# A nanobody against an ERCC4 domain-containing protein

Our target is an ERCC4 domain-containing protein from a marine sediment metagenome, possibly a single domain of it: MIPDQITVLIDSRERRPLFFPSWIEWHGDRTITSRQTQIITKVSRMESGDYTIEGYDKVCIIETKRSLRELHGNVCTEWPRVAKALKKLSVACKYPYVVWEMSTSELLRPTKHVPDPTLVIDRWMQALTRLDLRLMWVGRHDEPGPRRKLGEQLVRLMLAHIETEEGKNDVPTEAG

Our starting binder is a nanobody: EVQLVESGGGLVQAGGSLRLSCVASGIITNFNVAAWYRQPPGNERDWVATIIFDKTPYADSVKGRFTVSRDNAKNTLYLQMNSLEPEDTATYYCWDNASDIWGQGTLVTVSS

Predicted complex (target, then binder):
């Protein structure tokens, strides 16, 4: 049973955490009646990823990448460390996500230090597909309000996974 | 009604210090999760610092020079700005997560 209060863990190493509302109106499975779910945030050292719901780190973990510079640096200078971290994420929970917070046009734009961004993109796409990591591409959110709304969307995603996992023993309806 | 009011801005010489305050009224927020942003003249608003409970991340351009703190009893968020540089010239805004509102801003001008 999903409680009326959840705690979002934020990894202590995250340099610019997302924001989260203190409440959401949330609709559980097969109901139009909402309830208020209180959201508590807690900074804690996580073994993998940047965000999870406390007590459900085996269900869903979120890793965020905030900028083109970060994606480029990951491939060009830090890849052995990053590949190891992605592998760790891929086995840490049932539904691992990598969230990209930059625009599609940014990813294809050459820079002084990375004249061929397609190589960087290819390496990321290869890693995500080979490790079965779920990509969520959300675009750039620089203002705190939009970052708070992104945080809310990630909470709703994680709640959907938790509800689905806790309902797995339910008898399927004939309509599916 | 909920309002955030920044104060403490002004003209200061390079190398100087200022302390900005952001006072919340209409609710008691604690500023457990809040942020400072700044808008340089003619530019977009930039992130400066965040407070999230005991964690206070800073933009690289201000790290080591600026410190965020809060006083729950006074319902106030602070930004201590030291070693100010001309590029720190901007209107500074506080933002509160619980209410999702901005203050009106306080102008900081750093002269060489």
């Amino acid at each position: 049973m999903i409680p009326d209060q959840i705690t979002v863990l934020i990894d202590s190493r995250e340099r610019r955490p997302l924001f989260f509302p203190s409440w959401i109106e949330w609709h559980g499975d097969r109901t139009i009646t909402s309830r208020q779910t209180q959201i508590i945030t807690k900074v804690s050292r996580m073994e993998s990823g940047d965000y999870t719901i406390e007590g459900y780190d085996k269900v869903c973990i979120i890793e965020t990448k905030r900028s083109l510079r970060e994606l480029h640096g990951n491939v060009c200078t830090e890849w052995p460390r990053v590949a190891k971290a992605l592998k760790k994420l891929s086995v840490a929970c049932k539904y691992p996500y990598v969230v990209w917070e930059m625009s599609t046009s940014e990813l294809l734009r050459p820079t002084k230090h990375v004249p061929d961004p397609t190589l960087v993109i290819d390496r990321w796409m290869q890693a995500l597909t080979r490790l079965d990591l779920r990509l969520m591409w959300v675009g750039r959110h620089d203002e705190p309000g939009p970052r708070r709304k992104l945080g809310e969307q990630l909470v709703r995603l994680m709640l959907a996974h938790i509800e689905t996992e806790e309902g797995k023993n339910d008898v399927p309806t004939e309509a599916g | 009604e909920v309002q955030l009011v920044e104060s403490g801005g002004g003209l200061v010489q390079a190398g100087g210090s200022l302390r900005l305050s952001c006072v919340a009224s209409g609710i008691i927020t604690n500023f457990n999760v809040a942020a400072w942003y700044r808008q340089p003249p003619g530019n977009e608003r930039d992130w400066v610092a965040t407070i999230i409970f005991d964690k206070t991340p800073y933009a690289d351009s201000v790290k080591g020079r600026f410190t965020v703190s809060r006083d729950n009893a006074k319902n106030t968020l602070y930004l201590q700005m030291n070693s100010l540089e001309p590029e720190d010239t901007a209107t500074y805004y506080c933002w509160d997560n619980a209410s999702d509102i901005w203050g009106q801003g306080t102008l900081v001008t750093v002269s060489s």

Residues are numbered sequentially along each chain, with no antibody numbering scheme. Nothing here is measured: the structures are computed, and each effect on binding reflects how a prediction model judges the interface.

Let's look at the site. The target offers strand residues I10 and T41 to V43, a loop running from S12 to S22, and a loop at D142 and E143 that leads into a helix carrying P144, G145 and R148. The nanobody's CDR2 lies by the strands, and its CDR3 lies by F19 and the helix. Binder V33 and T50 also rest on F19, while framework residues Y37, R45, W47 and W102 reach the target's R16 and the stretch from D142 to P144.

Each mutant is built on the best design so far, the incumbent, and compared with it.

## CDR3, between the loop and the helix

We begin with N97Y, and predicted affinity is far lower. The binder's N97 rests on target F19, hydrogen-bonds to the backbone of F20, and bonds to R148 through both its side chain and its backbone. With tyrosine, the model cannot place the nanobody reliably. Presumably a large ring cannot stand in for a compact amide with close polar partners.

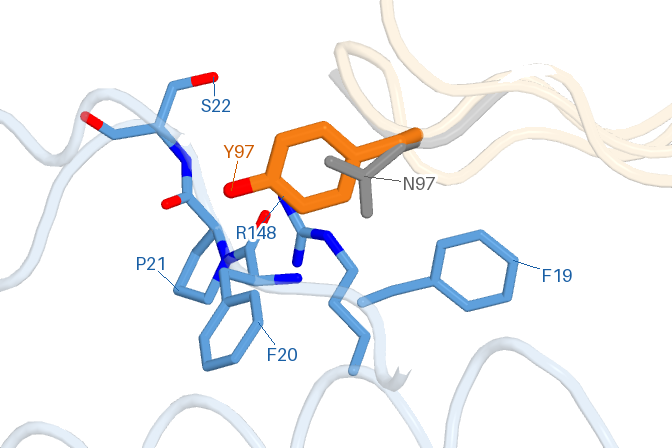
N97Y laid onto the earlier pose near target F19, F20 and R148, with the old side chain gray, the new one orange and target residues blue. Each close-up shows one of several predicted models, with close polar atoms joined by dashes; the text goes by what most predictions agree on, which may be fewer bonds.

Next is W95Y, which comes out far behind in the prediction. The binder's W95 lies against target F19, P144 and R148, spanning loop and helix. Tyrosine is aromatic too, yet no dependable complex emerges, which suggests that the breadth of tryptophan's double ring matters.

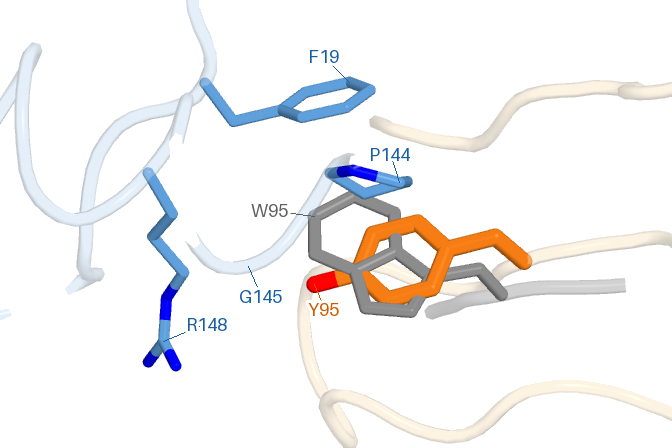
W95Y with target F19, P144, G145 and R148.

With A98D, predicted affinity is higher. The alanine only grazes target R148, whereas the aspartate hydrogen-bonds to target S22. A carboxylate is a good acceptor for a serine hydroxyl, so the gain plausibly comes from giving a nearly idle position a partner. We carry D98 forward.

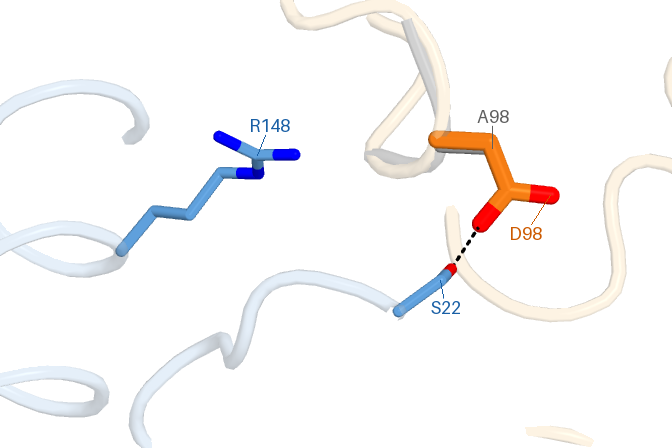
A98D with target S22 and R148.

D100L comes out behind in the prediction. Both side chains lie against target R148, and elsewhere binder I52 loses touch with target I10. D100 forms a salt bridge with R148 in the starting model, though not in this incumbent's, so we can only infer that leucine gives up a useful charge attraction.

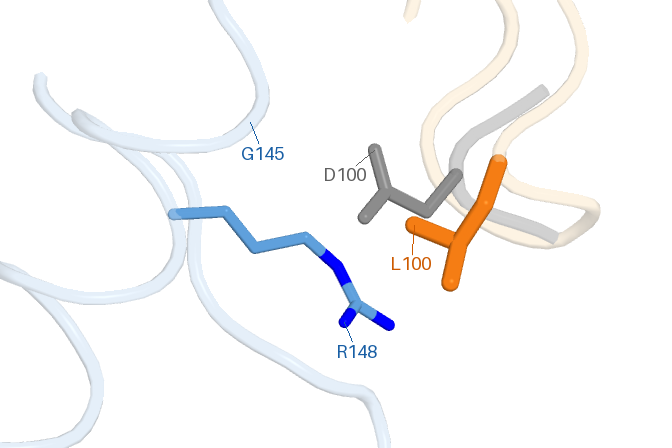
D100L with target G145 and R148.

## CDR2 and CDR3 together

Now we combine I52F, W95L, D98Y and D100Y, and predicted affinity is much lower. In the incumbent, I52 nestles against target I10, P17 and V43. The mutant enlarges that side chain, shrinks W95, and replaces the aspartates facing target S22 and R148 with rings. Its placement is uncertain, and we cannot divide the blame, although changing W95 has already been costly by itself.

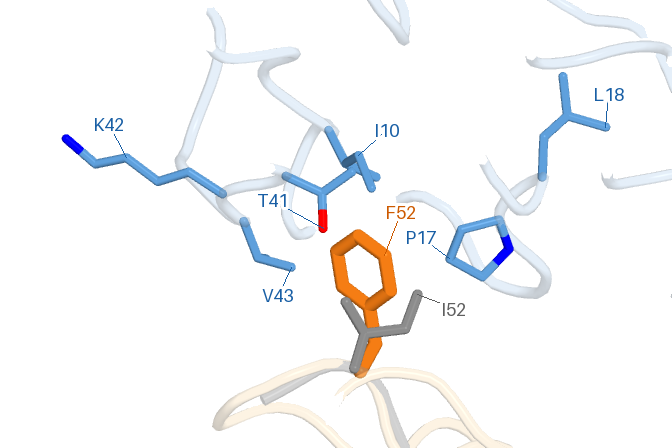
I52F laid onto the earlier pose, with target I10, P17 and V43 among the residues drawn.

The set K55I, P57E, W95V and D98Q also falls far behind in the prediction. Beforehand, K55 touches target S12 and V43 and hydrogen-bonds to the S12 backbone, while P57 just brushes R15 and P17. Afterwards there is no trustworthy arrangement to inspect. Valine covers far less surface than W95, which could be enough to explain the result, so we learn little about the other mutations.

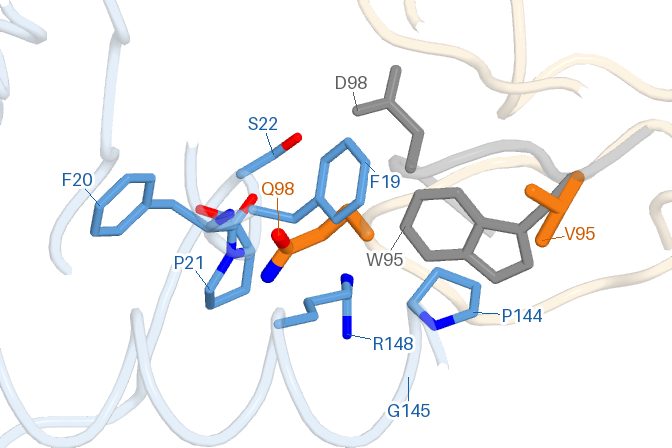
D98Q and W95V laid onto the earlier pose near target F19, S22, P144 and R148.

## CDR2 at the target's strand

F53M leaves predicted affinity about the same. The binder's F53 rests on target T41, methionine scarcely reaches it, and binder N97 loses its contact with target F19. Apparently the greasy contact at T41 contributes little. The incumbent keeps its place.

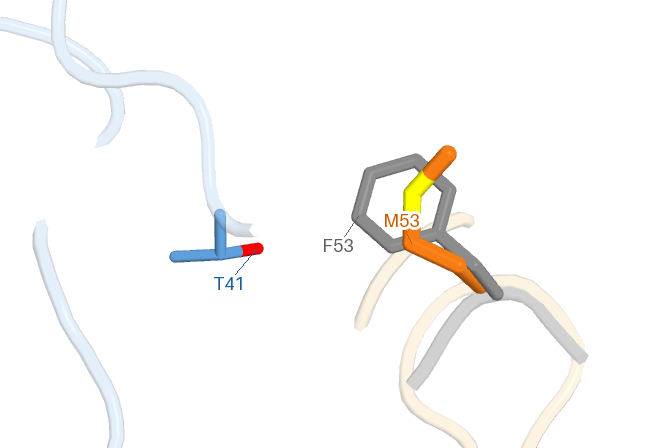
F53M with target T41.

At the same position, F53H comes out ahead in the prediction. Histidine still lies against target T41, but its ring nitrogens allow hydrogen bonds to both the threonine's side chain and its backbone. That polar match seems to outweigh what happens elsewhere: binder I52 loses target I10, and binder K63 comes near the similarly charged target R15. H53 joins D98 in the incumbent.

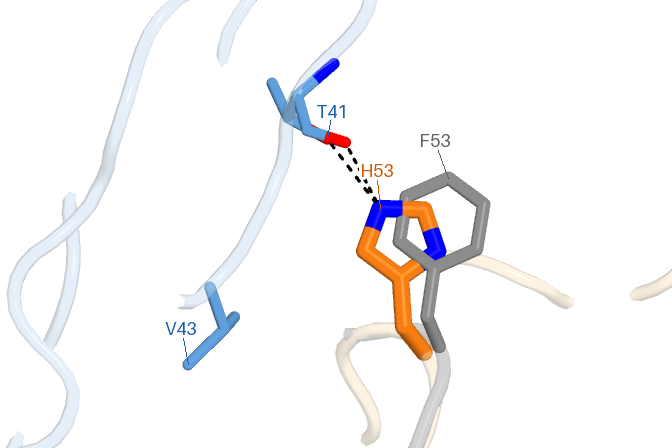
F53H with target T41 and V43.

## Around R148 and F19

For K55E, P57L, D98R and D100L together, predicted affinity is far lower. In this incumbent, D100 makes a salt bridge with target R148, and D98 bonds to S22 and, through its backbone, to R148. The mutant removes both negative charges and puts a positive one near that arginine. In CDR2, it reverses the charge beside target V43 and replaces the proline near R15. The model settles on no clear complex. Charge mismatch is a reasonable suspect, but it is not isolated.

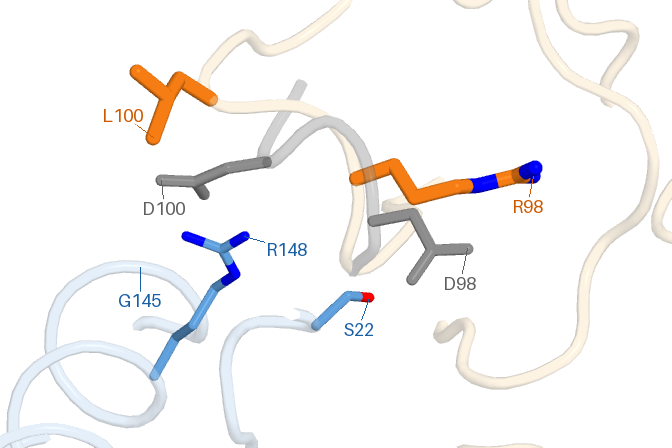
D100L and D98R laid onto the earlier pose near target S22, G145 and R148.

Then come V33H, N97D, D98N and D100Y, which finish well behind in the prediction, with no reliable docking. Binder V33, in CDR1, gives target F19 a small nonpolar neighbor, and histidine is larger and more polar. The other mutations all alter residues bonded to target R148. Any of these changes might contribute.

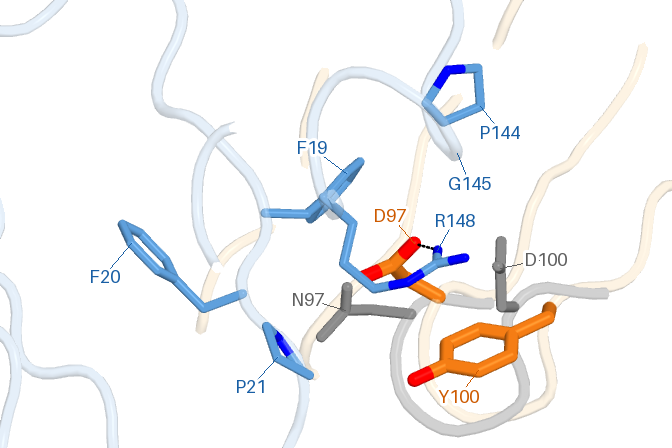
N97D and D100Y with target F19, F20, P144 and R148.

W95D, on its own, gives much lower predicted affinity. You might expect an acid to suit target R148, but W95 also covers F19 and P144, and with aspartate the model finds no convincing fit. As with tyrosine, the likely problem is losing the broad surface that reaches across this patch.

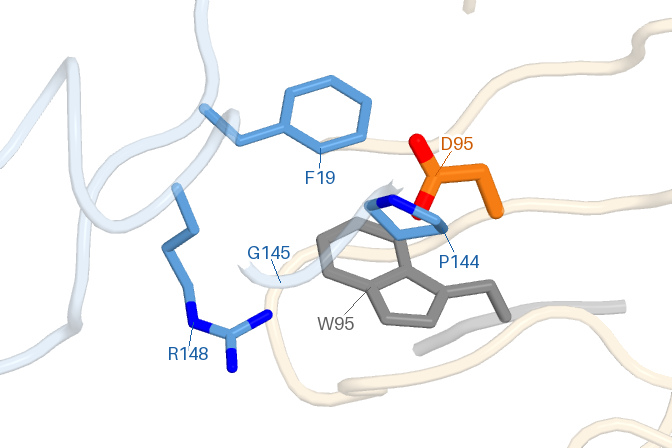
W95D with target F19, P144, G145 and R148.

Now N97D alone: it lands far behind in the prediction. Aspartate is nearly the same shape as asparagine, yet the complex becomes uncertain. N97 bonds to the backbone of target F20 as well as to R148, and its amide can both donate and accept hydrogen bonds, while a carboxylate only accepts. Together with N97Y, this suggests the position needs both compactness and a donor.

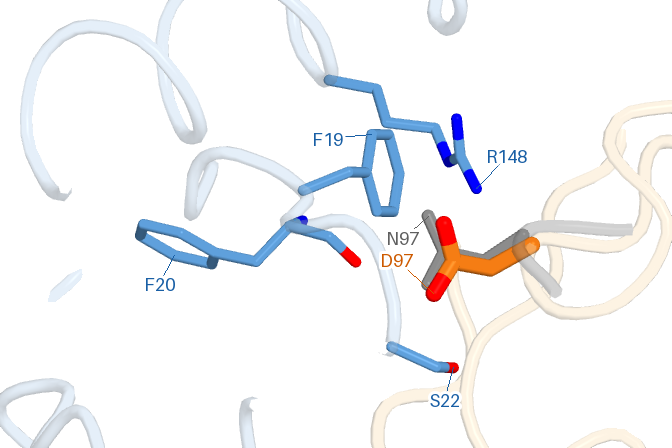
N97D laid onto the earlier pose near target F19, F20, S22 and R148.

## Across the CDRs

With K55I, N97W, D98E and D100W, predicted affinity is far lower. The nanobody moves to a different surface, so these positions lose their contacts with target V43, F20, S22 and R148. Binder I55 now touches target P115 and L119, W97 lies on W79, R123 and A127, and the backbone of E98 bonds to R130. W100 spreads over a patch including W79, A83, K87 and L131. Big aromatic side chains can find plenty to touch, but here that does not appear to compensate for the original polar network.

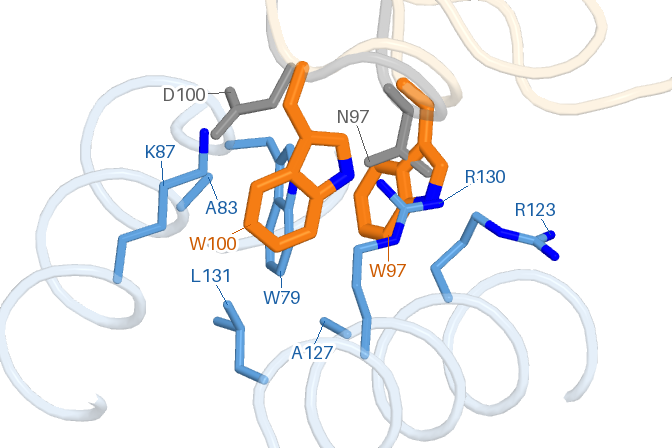
D100W and N97W, with the old binder laid onto the new pose, among target W79, A83, K87, R123, A127, R130 and L131.

The combination N32D, K55F, P57T and D100E comes out ahead in the prediction. Binder position 32 has no steady target contact before or after. K55 touches only target V43 in the incumbent, while F55 covers S12 too. P57 skims R15 and P17, whereas T57 rests on R15 and hydrogen-bonds to its backbone. E100 keeps the packing and salt bridge with R148.

Elsewhere, binder Y37 loses its bond to the backbone of target D142, and binder E44 comes near that same acidic residue. The added CDR2 contacts may explain the gain, but no mutation is tested separately. All four go forward.

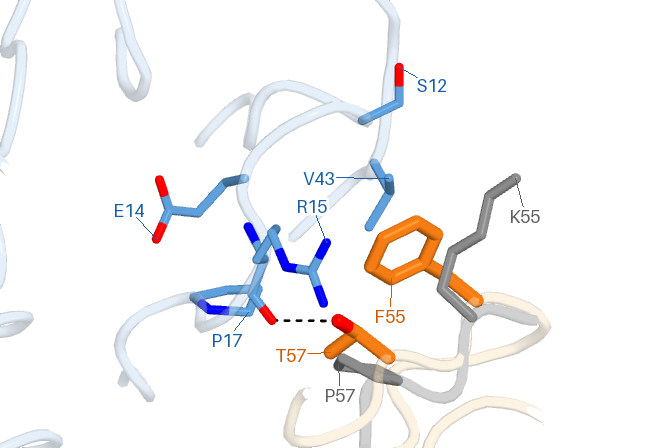
K55F and P57T with target S12, E14, R15, P17 and V43.

On this new incumbent we try N97D, and predicted affinity is again much lower. N97 here touches target F19 and bonds to F20 and R148, and with aspartate the model cannot position the nanobody with any assurance. The changes around it evidently do not make the amide dispensable.

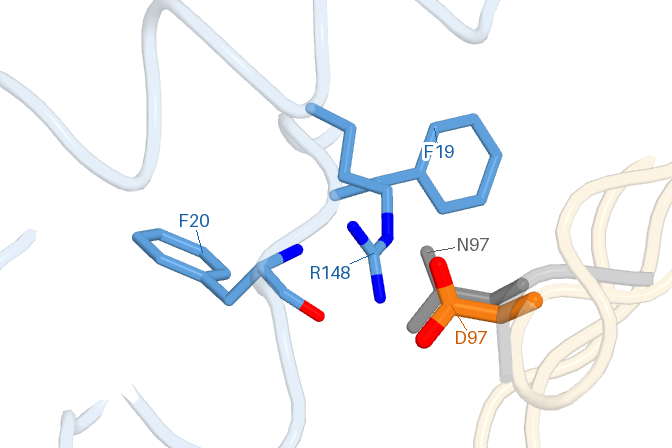
N97D laid onto the earlier pose near target F19, F20 and R148.

## What this target wants

The best design carries N32D, F53H, K55F, P57T, A98D and D100E. Its predicted affinity is far higher than the starting nanobody's, and its interface is modelled with confidence.

Here is its sequence: EVQLVESGGGLVQAGGSLRLSCVASGIITNFDVAAWYRQPPGNERDWVATIIHDFTTYADSVKGRFTVSRDNAKNTLYLQMNSLEPEDTATYYCWDNDSEIWGQGTLVTVSS

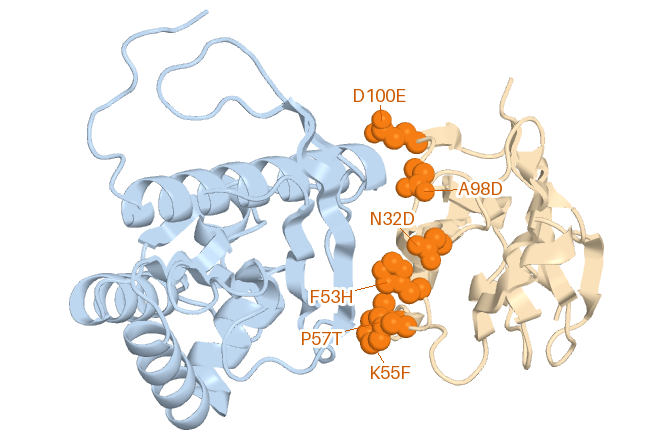
The final complex, with the target pale blue, the binder pale orange and side chains that differ from the start as orange spheres.

The predictions favor a CDR3 built around W95, spread across target F19, P144 and R148, and N97, bonded to F20 and R148. Every mutant that changes either falls far behind. Beside them, the predictions favor aspartate at 98 for target S22 and an acid at 100 for R148.

In CDR2, they favor histidine at 53, a ring that can hydrogen-bond to target T41. F55 over target S12 and V43 and T57 at R15 look useful, though they are supported only as part of a group.

The remaining contacts have no single-mutation tests. Binder V33 and T50 lie on target F19, I52 on P17 and V43, and W102 on P144. Y37 and W47 meet R16, while R45 and D60 form salt bridges with E143 and R15, respectively.

What the predictions disfavor is a smaller side chain at 95, a bulky ring or an acid at 97, and trading the charge at 100 for a greasy side chain. The favored approach keeps that core intact and finds polar partners for the residues around it.